Mutating an antibody Fv against ribosomal protein eL20

The target was large ribosomal subunit protein eL20 from the TACK group of archaea: MSNDVKIYRITGLMLIAQDKLPRWQKFIVEVRALKPEHAIEKVVSEIGGRHKVKRSNIKIVKVEEISLDEVQSKYVKDLSTITYMVI

The starting binder was an antibody Fv: VH: QVQLVQSGAEVKKPGASVKLSCKASGFTFTNYFMSWVRQAPGQGLEWMGEIDPQLGITNYAQKFQGRVTITADTSTSTAYMELSSLRSEDTAVYYCARTPIYILDKSGKWTVDDNYSWGQGTLVTVSS VL: DIQMTQSPSSLSASVGDKVTITCHASQGVLFFLAWYQQKPGKAPKPLIYAADTLASGVPSRFSGGGSGADYTLTISSLQPEDFATYYCQQQLNTPYTFGQGTKVEIK

The two are predicted to dock like this:
Amino acid sequence: MSNDVKIYRITGLMLIAQDKLPRWQKFIVEVRALKPEHAIEKVVSEIGGRHKVKRSNIKIVKVEEISLDEVQSKYVKDLSTITYMVI
Amino acid sequence: QVQLVQSGAEVKKPGASVKLSCKASGFTFTNYFMSWVRQAPGQGLEWMGEIDPQLGITNYAQKFQGRVTITADTSTSTAYMELSSLRSEDTAVYYCARTPIYILDKSGKWTVDDNYSWGQGTLVTVSS
Amino acid sequence: DIQMTQSPSSLSASVGDKVTITCHASQGVLFFLAWYQQKPGKAPKPLIYAADTLASGVPSRFSGGGSGADYTLTISSLQPEDFATYYCQQQLNTPYTFGQGTKVEIK
Repeated sequence: MSNDVKIYRITGLMLIAQDKLPRWQKFIVEVRALKPEHAIEKVVSEIGGRHKVKRSNIKIVKVEEISLDEVQSKYVKDLSTITYMVI
Repeated sequence: QVQLVQSGAEVKKPGASVKLSCKASGFTFTNYFMSWVRQAPGQGLEWMGEIDPQLGITNYAQKFQGRVTITADTSTSTAYMELSSLRSEDTAVYYCARTPIYILDKSGKWTVDDNYSWGQGTLVTVSS
Repeated sequence: DIQMTQSPSSLSASVGDKVTITCHASQGVLFFLAWYQQKPGKAPKPLIYAADTLASGVPSRFSGGGSGADYTLTISSLQPEDFATYYCQQQLNTPYTFGQGTKVEIK
């Protein structure tokens, strides 16, 4: 078990606007955590709270451990189709 | 209905390059990572790398870093894998696959949203 | 990289036998674990996702289990069509590594 805090990038899909025009919105969240399961829980809670999306309407596409040099906001400058967060 | 249809078999000489294609249908291509996996004759499966077709972000296994290039064309829903500086040990069947999506069910248990699919495979033979 | 080690590398069994294959990851994979069946000349066929969820069309004699770093594939009553090579794959972190395979043969 590592004691080091790591950076995880979690890519997923969330179902937004369920009561209007429901659609799947891609998200990318970079988060500090000790383990990938902690990272996933932080992201699922943040997406659910911030975007009012139930956990059953959040899909995980990818979980990556990344280095500080790989933390990238440039790939998500086009926020019209992607939600990007660092938490 | 998810389908991945790969290009045909290739015969190459050592030192050449090969570029394989994988045409996807039945899902929103830009929402999923596409992977490439190979299998040499009589050997196990070896993950090579992947791409996010929307952003062009790639991840490669260390073994292939510098020789593999994975790309995607979102207008045709097609992923490509190019392997350069071919050697005889690169003789293998090459598969494309869609990365599965994991979801939490109502009980908080992980499951998958949909079956992910593998392409039919493309044999690449490298010989003198 | 997460290394995946399957055990055994091969086994011989009779029709009707219970077969268990194990997969050990070098670190926990949080149930992000798949099992595949492969017959010669064919693409791998998904059997199990998420450690224990049967893929569509897979007979109920197949089941998966485990947690953390240790997972199992069980065939409750081996059938003639089950003679194949089986692979596990972790799907948590890239590279999404496979086990080395387990060949199941008829006695």

Binder residues carry the prefix HC (heavy chain) or LC (light chain), and unprefixed residues belong to the target. Numbering is sequential along each chain and follows no antibody scheme. All structures and binding effects below, however plausible, were computed and not measured.

The site spanned several strands and a neighbouring helix. The heavy chain formed salt bridges with Lys26, Lys59 and Lys62, paired backbone to backbone with Ile60, and covered greasy side chains such as Leu13, Ile40 and Val61. The light chain lay against the helix at Pro36 and Glu37. Each candidate was compared with its parent, the best design up to that point.

The first candidate combined HC p.Leu104Phe with LC p.Tyr96Phe, yielding a binder predicted to grip the target far less firmly. HC Leu104 had only grazed Arg55, Ser56 and Ile58, while LC Tyr96 had hydrogen-bonded to Lys62. Phenylalanine lacks the hydroxyl for that bond, a plausible cost, but no reliable pose emerged to confirm it. The starting design remained the parent.

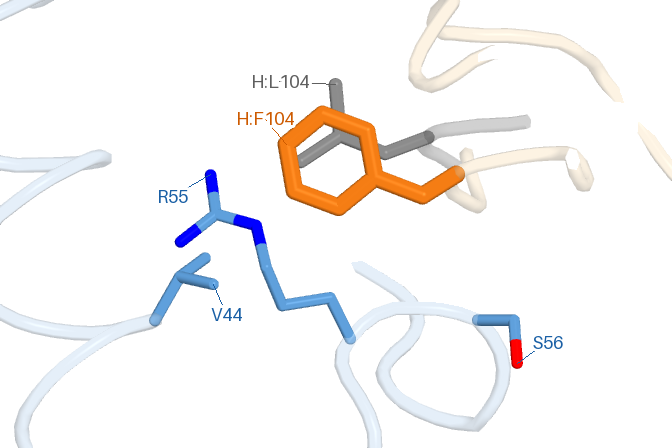
HC p.Leu104Phe near Val44, Arg55 and Ser56, with the old side chain gray, the new one orange and target residues blue. These views use one predicted model apiece and draw its polar contacts as dashes; the text counts only contacts that most of the models share.

HC p.Glu50Leu with HC p.Ile103Arg seemed to diminish predicted affinity sharply. HC Glu50 had formed a salt bridge with Lys62, and HC Ile103 had rested on Lys59. The candidate could not be placed with confidence, but removing an acid beside one lysine and adding a base beside another probably suited neither.

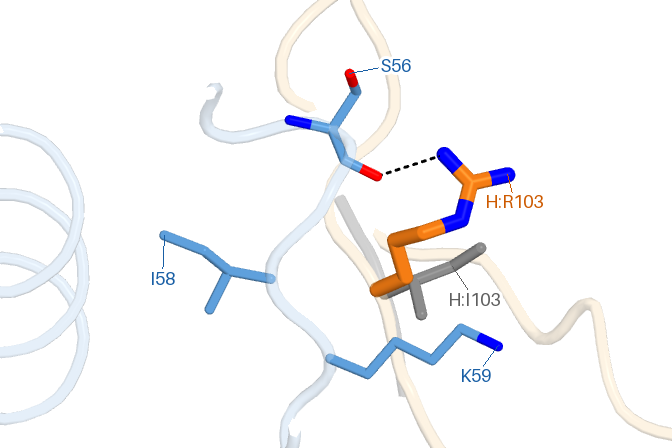
HC p.Ile103Arg beside Ser56, Ile58 and Lys59.

Taken as a pair, HC p.Ile103Met and LC p.Thr94Ser appeared roughly binding-neutral in the prediction. Methionine lay on Lys59 as isoleucine had, while LC position 94 traded a faint touch on Lys62 for faint touches on Val63 and Glu64. HC Glu50 and LC Tyr96 gained packing on Lys62, and HC Phe33 left Val61. Neither mutation was kept.

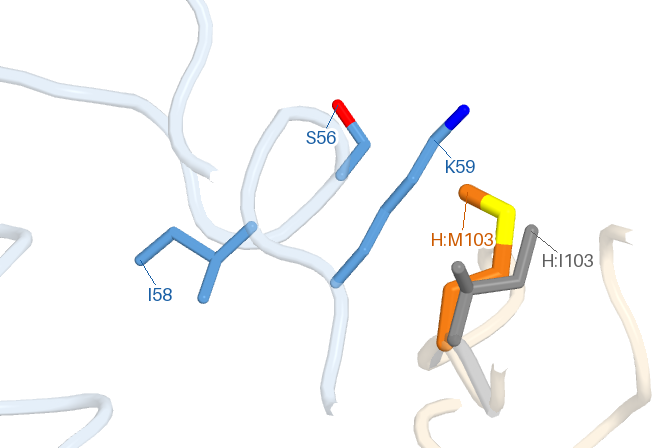
HC p.Ile103Met with Ser56, Ile58 and Lys59.

HC p.Asn31Phe with HC p.Leu104Gln pushed predicted binding upward. HC Asn31, in the first CDR, had packed on Leu13 alone, whereas the phenylalanine reached Trp24 as well. HC Gln104 remained peripheral, brushing Val44, Arg55 and Ser56. An aromatic ring on a hydrophobic patch was the likelier explanation, although neither mutation was tested alone. This candidate became the parent.

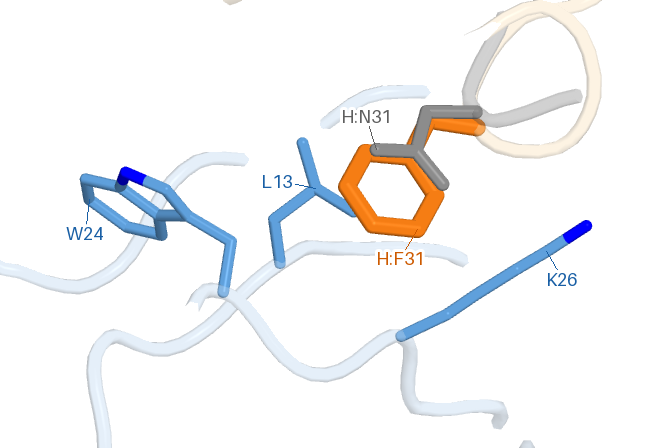
HC p.Asn31Phe alongside Leu13, Trp24 and Lys26.

Our model suggested that HC p.Phe31Asp with HC p.Gln104Leu greatly hindered recognition of the target. No dependable pose was found. HC position 104 had merely returned to its original leucine, so suspicion fell on the aspartate, a charged group ill suited to covering Leu13 and Trp24.

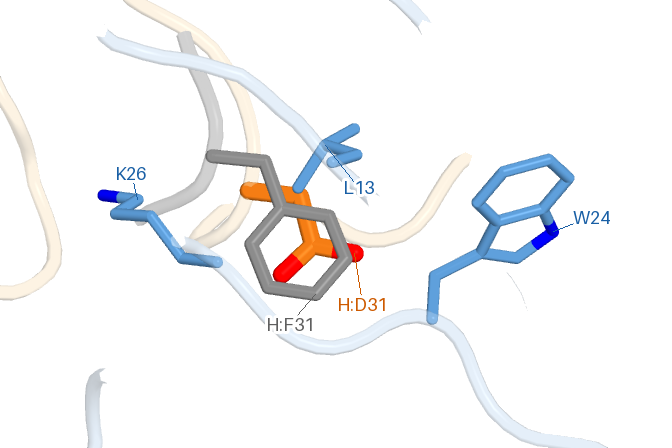
HC p.Phe31Asp next to Leu13, Trp24 and Lys26.

HC p.Thr30Tyr with HC p.Phe31Ile yielded a binder expected to hold the target much more loosely than the parent did. HC Thr30 had made a backbone hydrogen bond to Lys26. With the pose uncertain, one could only infer that tyrosine disturbed the loop or that branched isoleucine could not replace a flat ring on Leu13 and Trp24.

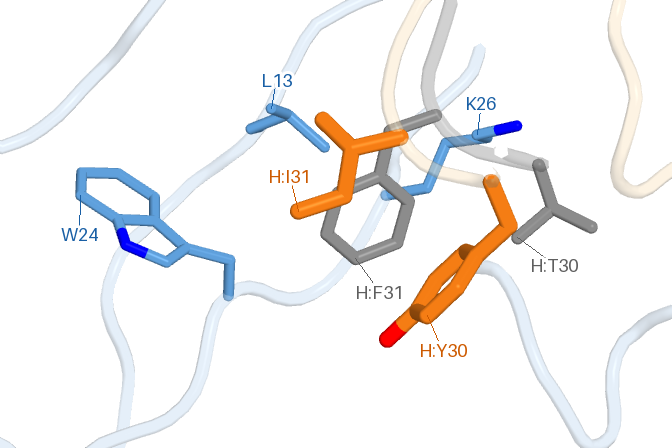
HC p.Phe31Ile and HC p.Thr30Tyr near Leu13, Trp24 and Lys26.

HC p.Phe31Leu with HC p.Glu50Trp seemed to cut computed affinity severely. The leucine kept Leu13 but lost Trp24. The tryptophan lay against Lys62 but could not replace the salt bridge. The pose also shifted, and LC Tyr96 lost its hydrogen bond to Lys62, so that lysine was deprived of both polar partners.

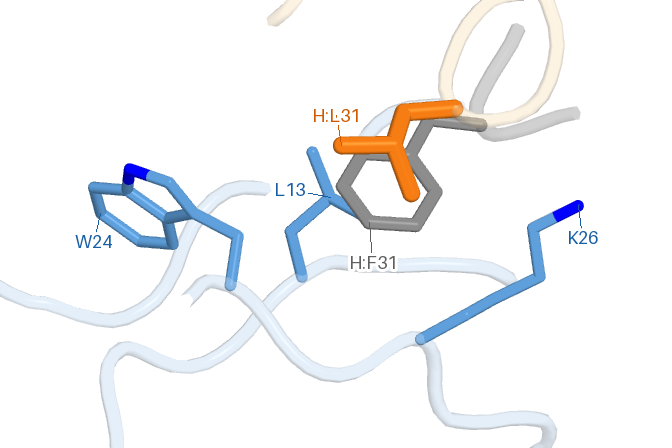
HC p.Phe31Leu with Leu13, Trp24 and Lys26.

Together, HC p.Phe31Tyr and LC p.Leu92Ile appeared to disfavor modelled binding. LC Ile92 sat on Pro36 just as leucine had. HC Tyr31 touched Leu13 but no longer Trp24, hinting that even an added hydroxyl could spoil the ring's fit. The parent was retained.

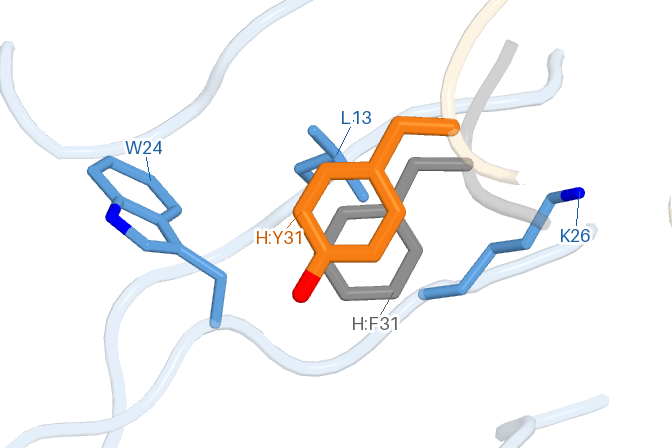
HC p.Phe31Tyr beside Leu13, Trp24 and Lys26.

Basically, HC p.Tyr102Asp with HC p.Asp113Ala pushed predicted binding far downward. The hydrogen bond from HC position 102 to Ile60 survived, as a bond between backbones can, but alanine abolished the salt bridge from HC position 113 to Lys59. The pose moved, taking LC Leu30 off Glu37 and LC Leu92 off Pro36. Changes in the third heavy-chain CDR thus reached the light chain's contacts.

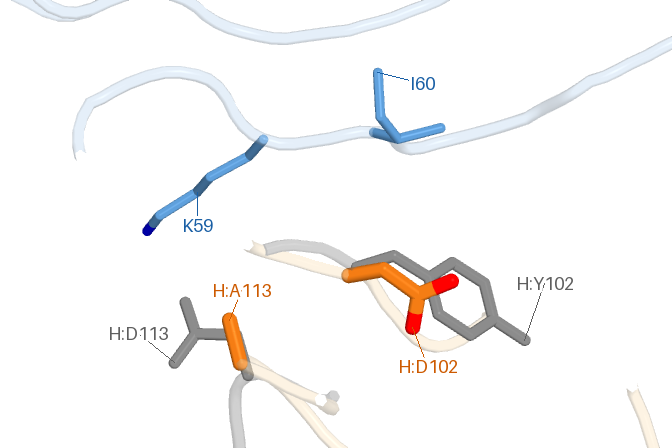
HC p.Tyr102Asp and HC p.Asp113Ala with Lys59 and Ile60.

Our model suggested that HC p.Tyr102Phe with LC p.Leu30Glu badly impaired recognition. It offered no trustworthy pose. Phenylalanine could in principle have kept the backbone bond to Ile60. LC Leu30, however, had covered Pro36 and Glu37, where a glutamate would offer less hydrophobic surface and face a like charge.

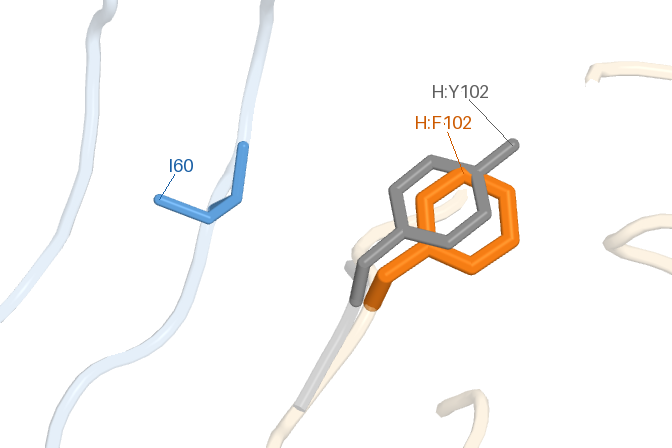
HC p.Tyr102Phe near Ile60, with the candidate laid onto the parent's pose.

HC p.Thr99Val with LC p.Phe32His yielded a binder with a far weaker predicted grip. HC position 99 went from skimming Val61 to skimming Lys62. LC Phe32 had packed on Ile40 and Val63, but the smaller, more polar histidine made no lasting contact. HC Trp110 also came away from Val44 and Ile60, suggesting that the two rings had supported one hydrophobic cluster.

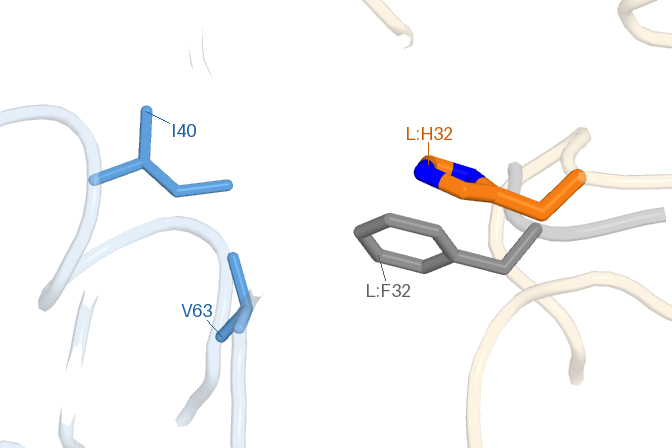
LC p.Phe32His with Ile40 and Val63.

HC p.Thr30Trp with HC p.Gln54Asp seemed to lower predicted affinity steeply, and left the pose unresolved. HC Gln54 had hydrogen-bonded to Lys26 and Thr81 and leaned on Ile82. Aspartate is shorter and cannot donate a side-chain hydrogen bond, so it may have failed in that role. The bulky tryptophan may also have upset the backbone bond from HC position 30 to Lys26.

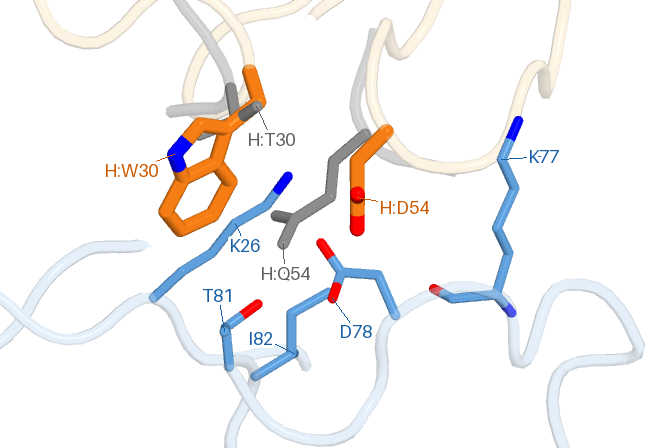
HC p.Gln54Asp and HC p.Thr30Trp near Lys26, Asp78, Thr81 and Ile82, with the candidate laid onto the parent's pose.

Taken together, HC p.Phe31Asp and HC p.Phe33Ala appeared to disfavor computed binding strongly. HC Phe31 had covered Leu13 and Trp24, and HC Phe33 had covered Thr11, Val61 and Lys62. No convincing pose remained, presumably because the loop had lost both rings that lay on the strands.

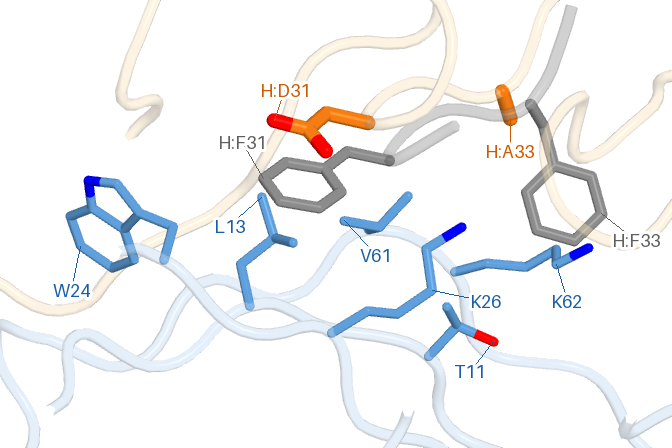
HC p.Phe31Asp and HC p.Phe33Ala with Thr11, Leu13, Trp24, Val61 and Lys62.

HC p.Ile57Tyr with LC p.Asn93Arg moved predicted binding upward. In the second heavy-chain CDR, tyrosine kept isoleucine's contact with Tyr75 and added both packing and a hydrogen bond with Glu64. LC Asn93 had no steady partner, whereas arginine formed a salt bridge with Glu65. HC Asn59 also bonded to Glu64, although HC Glu50 now lay close to that like charge. Either mutation could have helped by engaging these acidic residues, and both passed into the new parent.

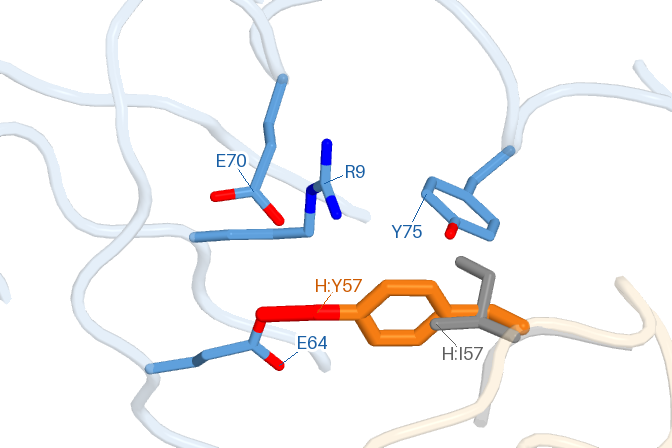
HC p.Ile57Tyr among Arg9, Glu64, Glu70 and Tyr75.

Our model suggested that HC p.Asp52Val with HC p.Ile103Leu seriously hindered recognition, and it could not settle on a pose. Valine could not sustain the salt bridge that HC Asp52 had made with Lys26. That was the more probable cause, since HC position 103, on Lys59, had earlier accepted methionine, though leucine could not be cleared.

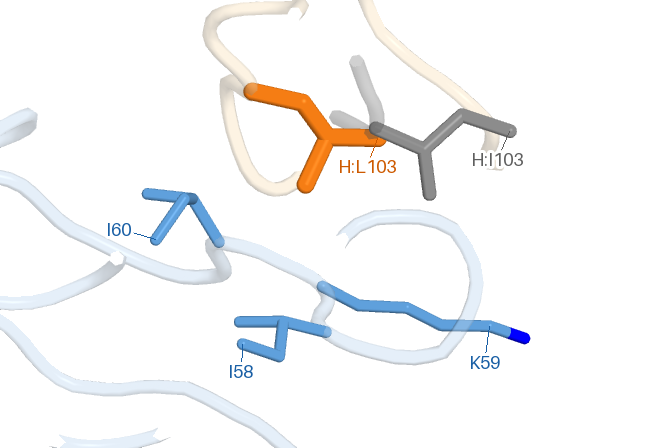
HC p.Ile103Leu near Ile58, Lys59 and Ile60, with the candidate laid onto the parent's pose.

HC p.Thr99Asn with HC p.Tyr116Met yielded a binder predicted to grip the target more firmly. HC Thr99 had only brushed Val61, HC Tyr116 had no steady contact, and neither replacement had one, so direct contacts did not explain the gain. Elsewhere, HC Phe33 traded Thr11 for Val61, HC Ile103 reached Ser56, and Glu64 lost both its bond to HC Asn59 and its unfavorable closeness to HC Glu50. The third CDR may have adjusted how the Fv sat. This candidate became the parent.

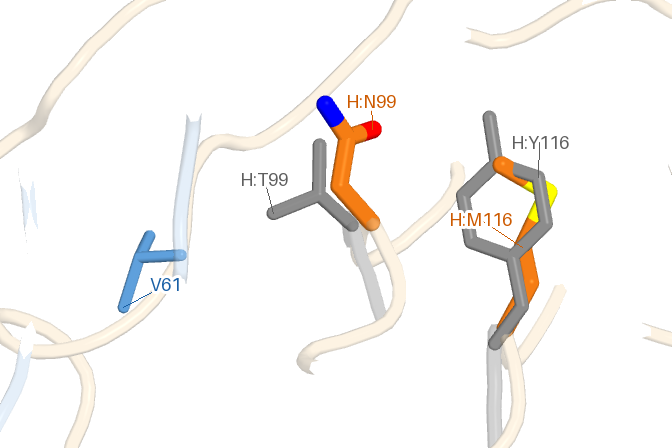
HC p.Thr99Asn and HC p.Tyr116Met, shown with Val61.

HC p.Leu55His with LC p.Tyr96Gly seemed to diminish predicted affinity. HC Leu55 had packed on Ile82, while histidine only grazed Lys26, Ile28 and Val76. Glycine removed the hydrogen bond from LC position 96 to Lys62. New contacts from HC Phe33 to Thr11 and from HC Tyr57 to Arg9 and Lys74 apparently did not compensate, and the parent stood.

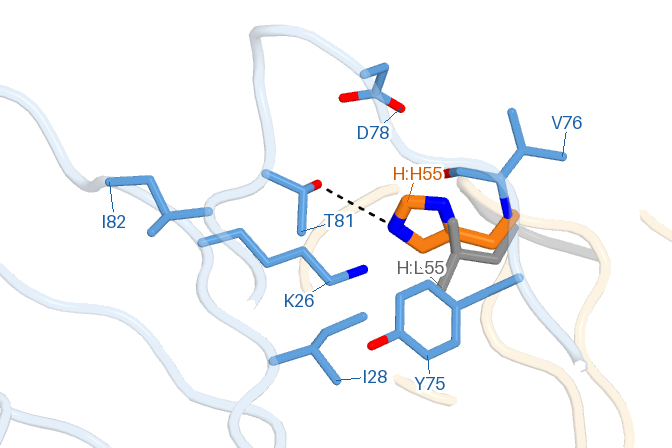
HC p.Leu55His near Lys26, Ile28, Val76 and Ile82.

The best design overall carried HC p.Asn31Phe, HC p.Ile57Tyr, HC p.Thr99Asn, HC p.Leu104Gln, HC p.Tyr116Met and LC p.Asn93Arg. It was predicted to bind far better than the starting Fv, with a confidently modelled interface: VH: QVQLVQSGAEVKKPGASVKLSCKASGFTFTFYFMSWVRQAPGQGLEWMGEIDPQLGYTNYAQKFQGRVTITADTSTSTAYMELSSLRSEDTAVYYCARNPIYIQDKSGKWTVDDNMSWGQGTLVTVSS VL: DIQMTQSPSSLSASVGDKVTITCHASQGVLFFLAWYQQKPGKAPKPLIYAADTLASGVPSRFSGGGSGADYTLTISSLQPEDFATYYCQQQLRTPYTFGQGTKVEIK

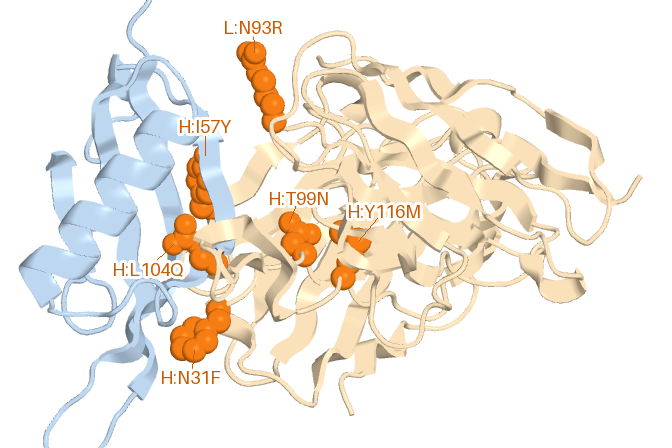
The whole final complex, with the target pale blue, the binder pale orange and side chains that differ from the start as orange spheres.

Because mutations came in pairs, the preferences at single positions remained inferences. The predictions favored an acid for each of three lysines: HC Asp52 for Lys26, HC Asp113 for Lys59 and HC Glu50 for Lys62. Hydrogen bonds from HC Gln54 and LC Tyr96 and from the backbones of HC Thr30 and HC Tyr102 completed the polar framework.

They also favored rings on the hydrophobic patches: HC Phe31 on Leu13 and Trp24, HC Phe33 on Val61 and Lys62, and HC Trp110 with LC Phe32 around Ile40. HC Tyr57 offered a ring to Tyr75 and a hydroxyl to Glu64, while the salt bridge from LC Arg93 was absent from the final interface. Aliphatic side chains suited HC positions 55, 101 and 103 and LC positions 30 and 92.

The changes to avoid, on these predictions, were removing a lysine's partner, placing like charges beside Lys59 or Glu37, putting bulky rings at HC position 30, and exchanging the interface phenylalanines for smaller or more polar residues.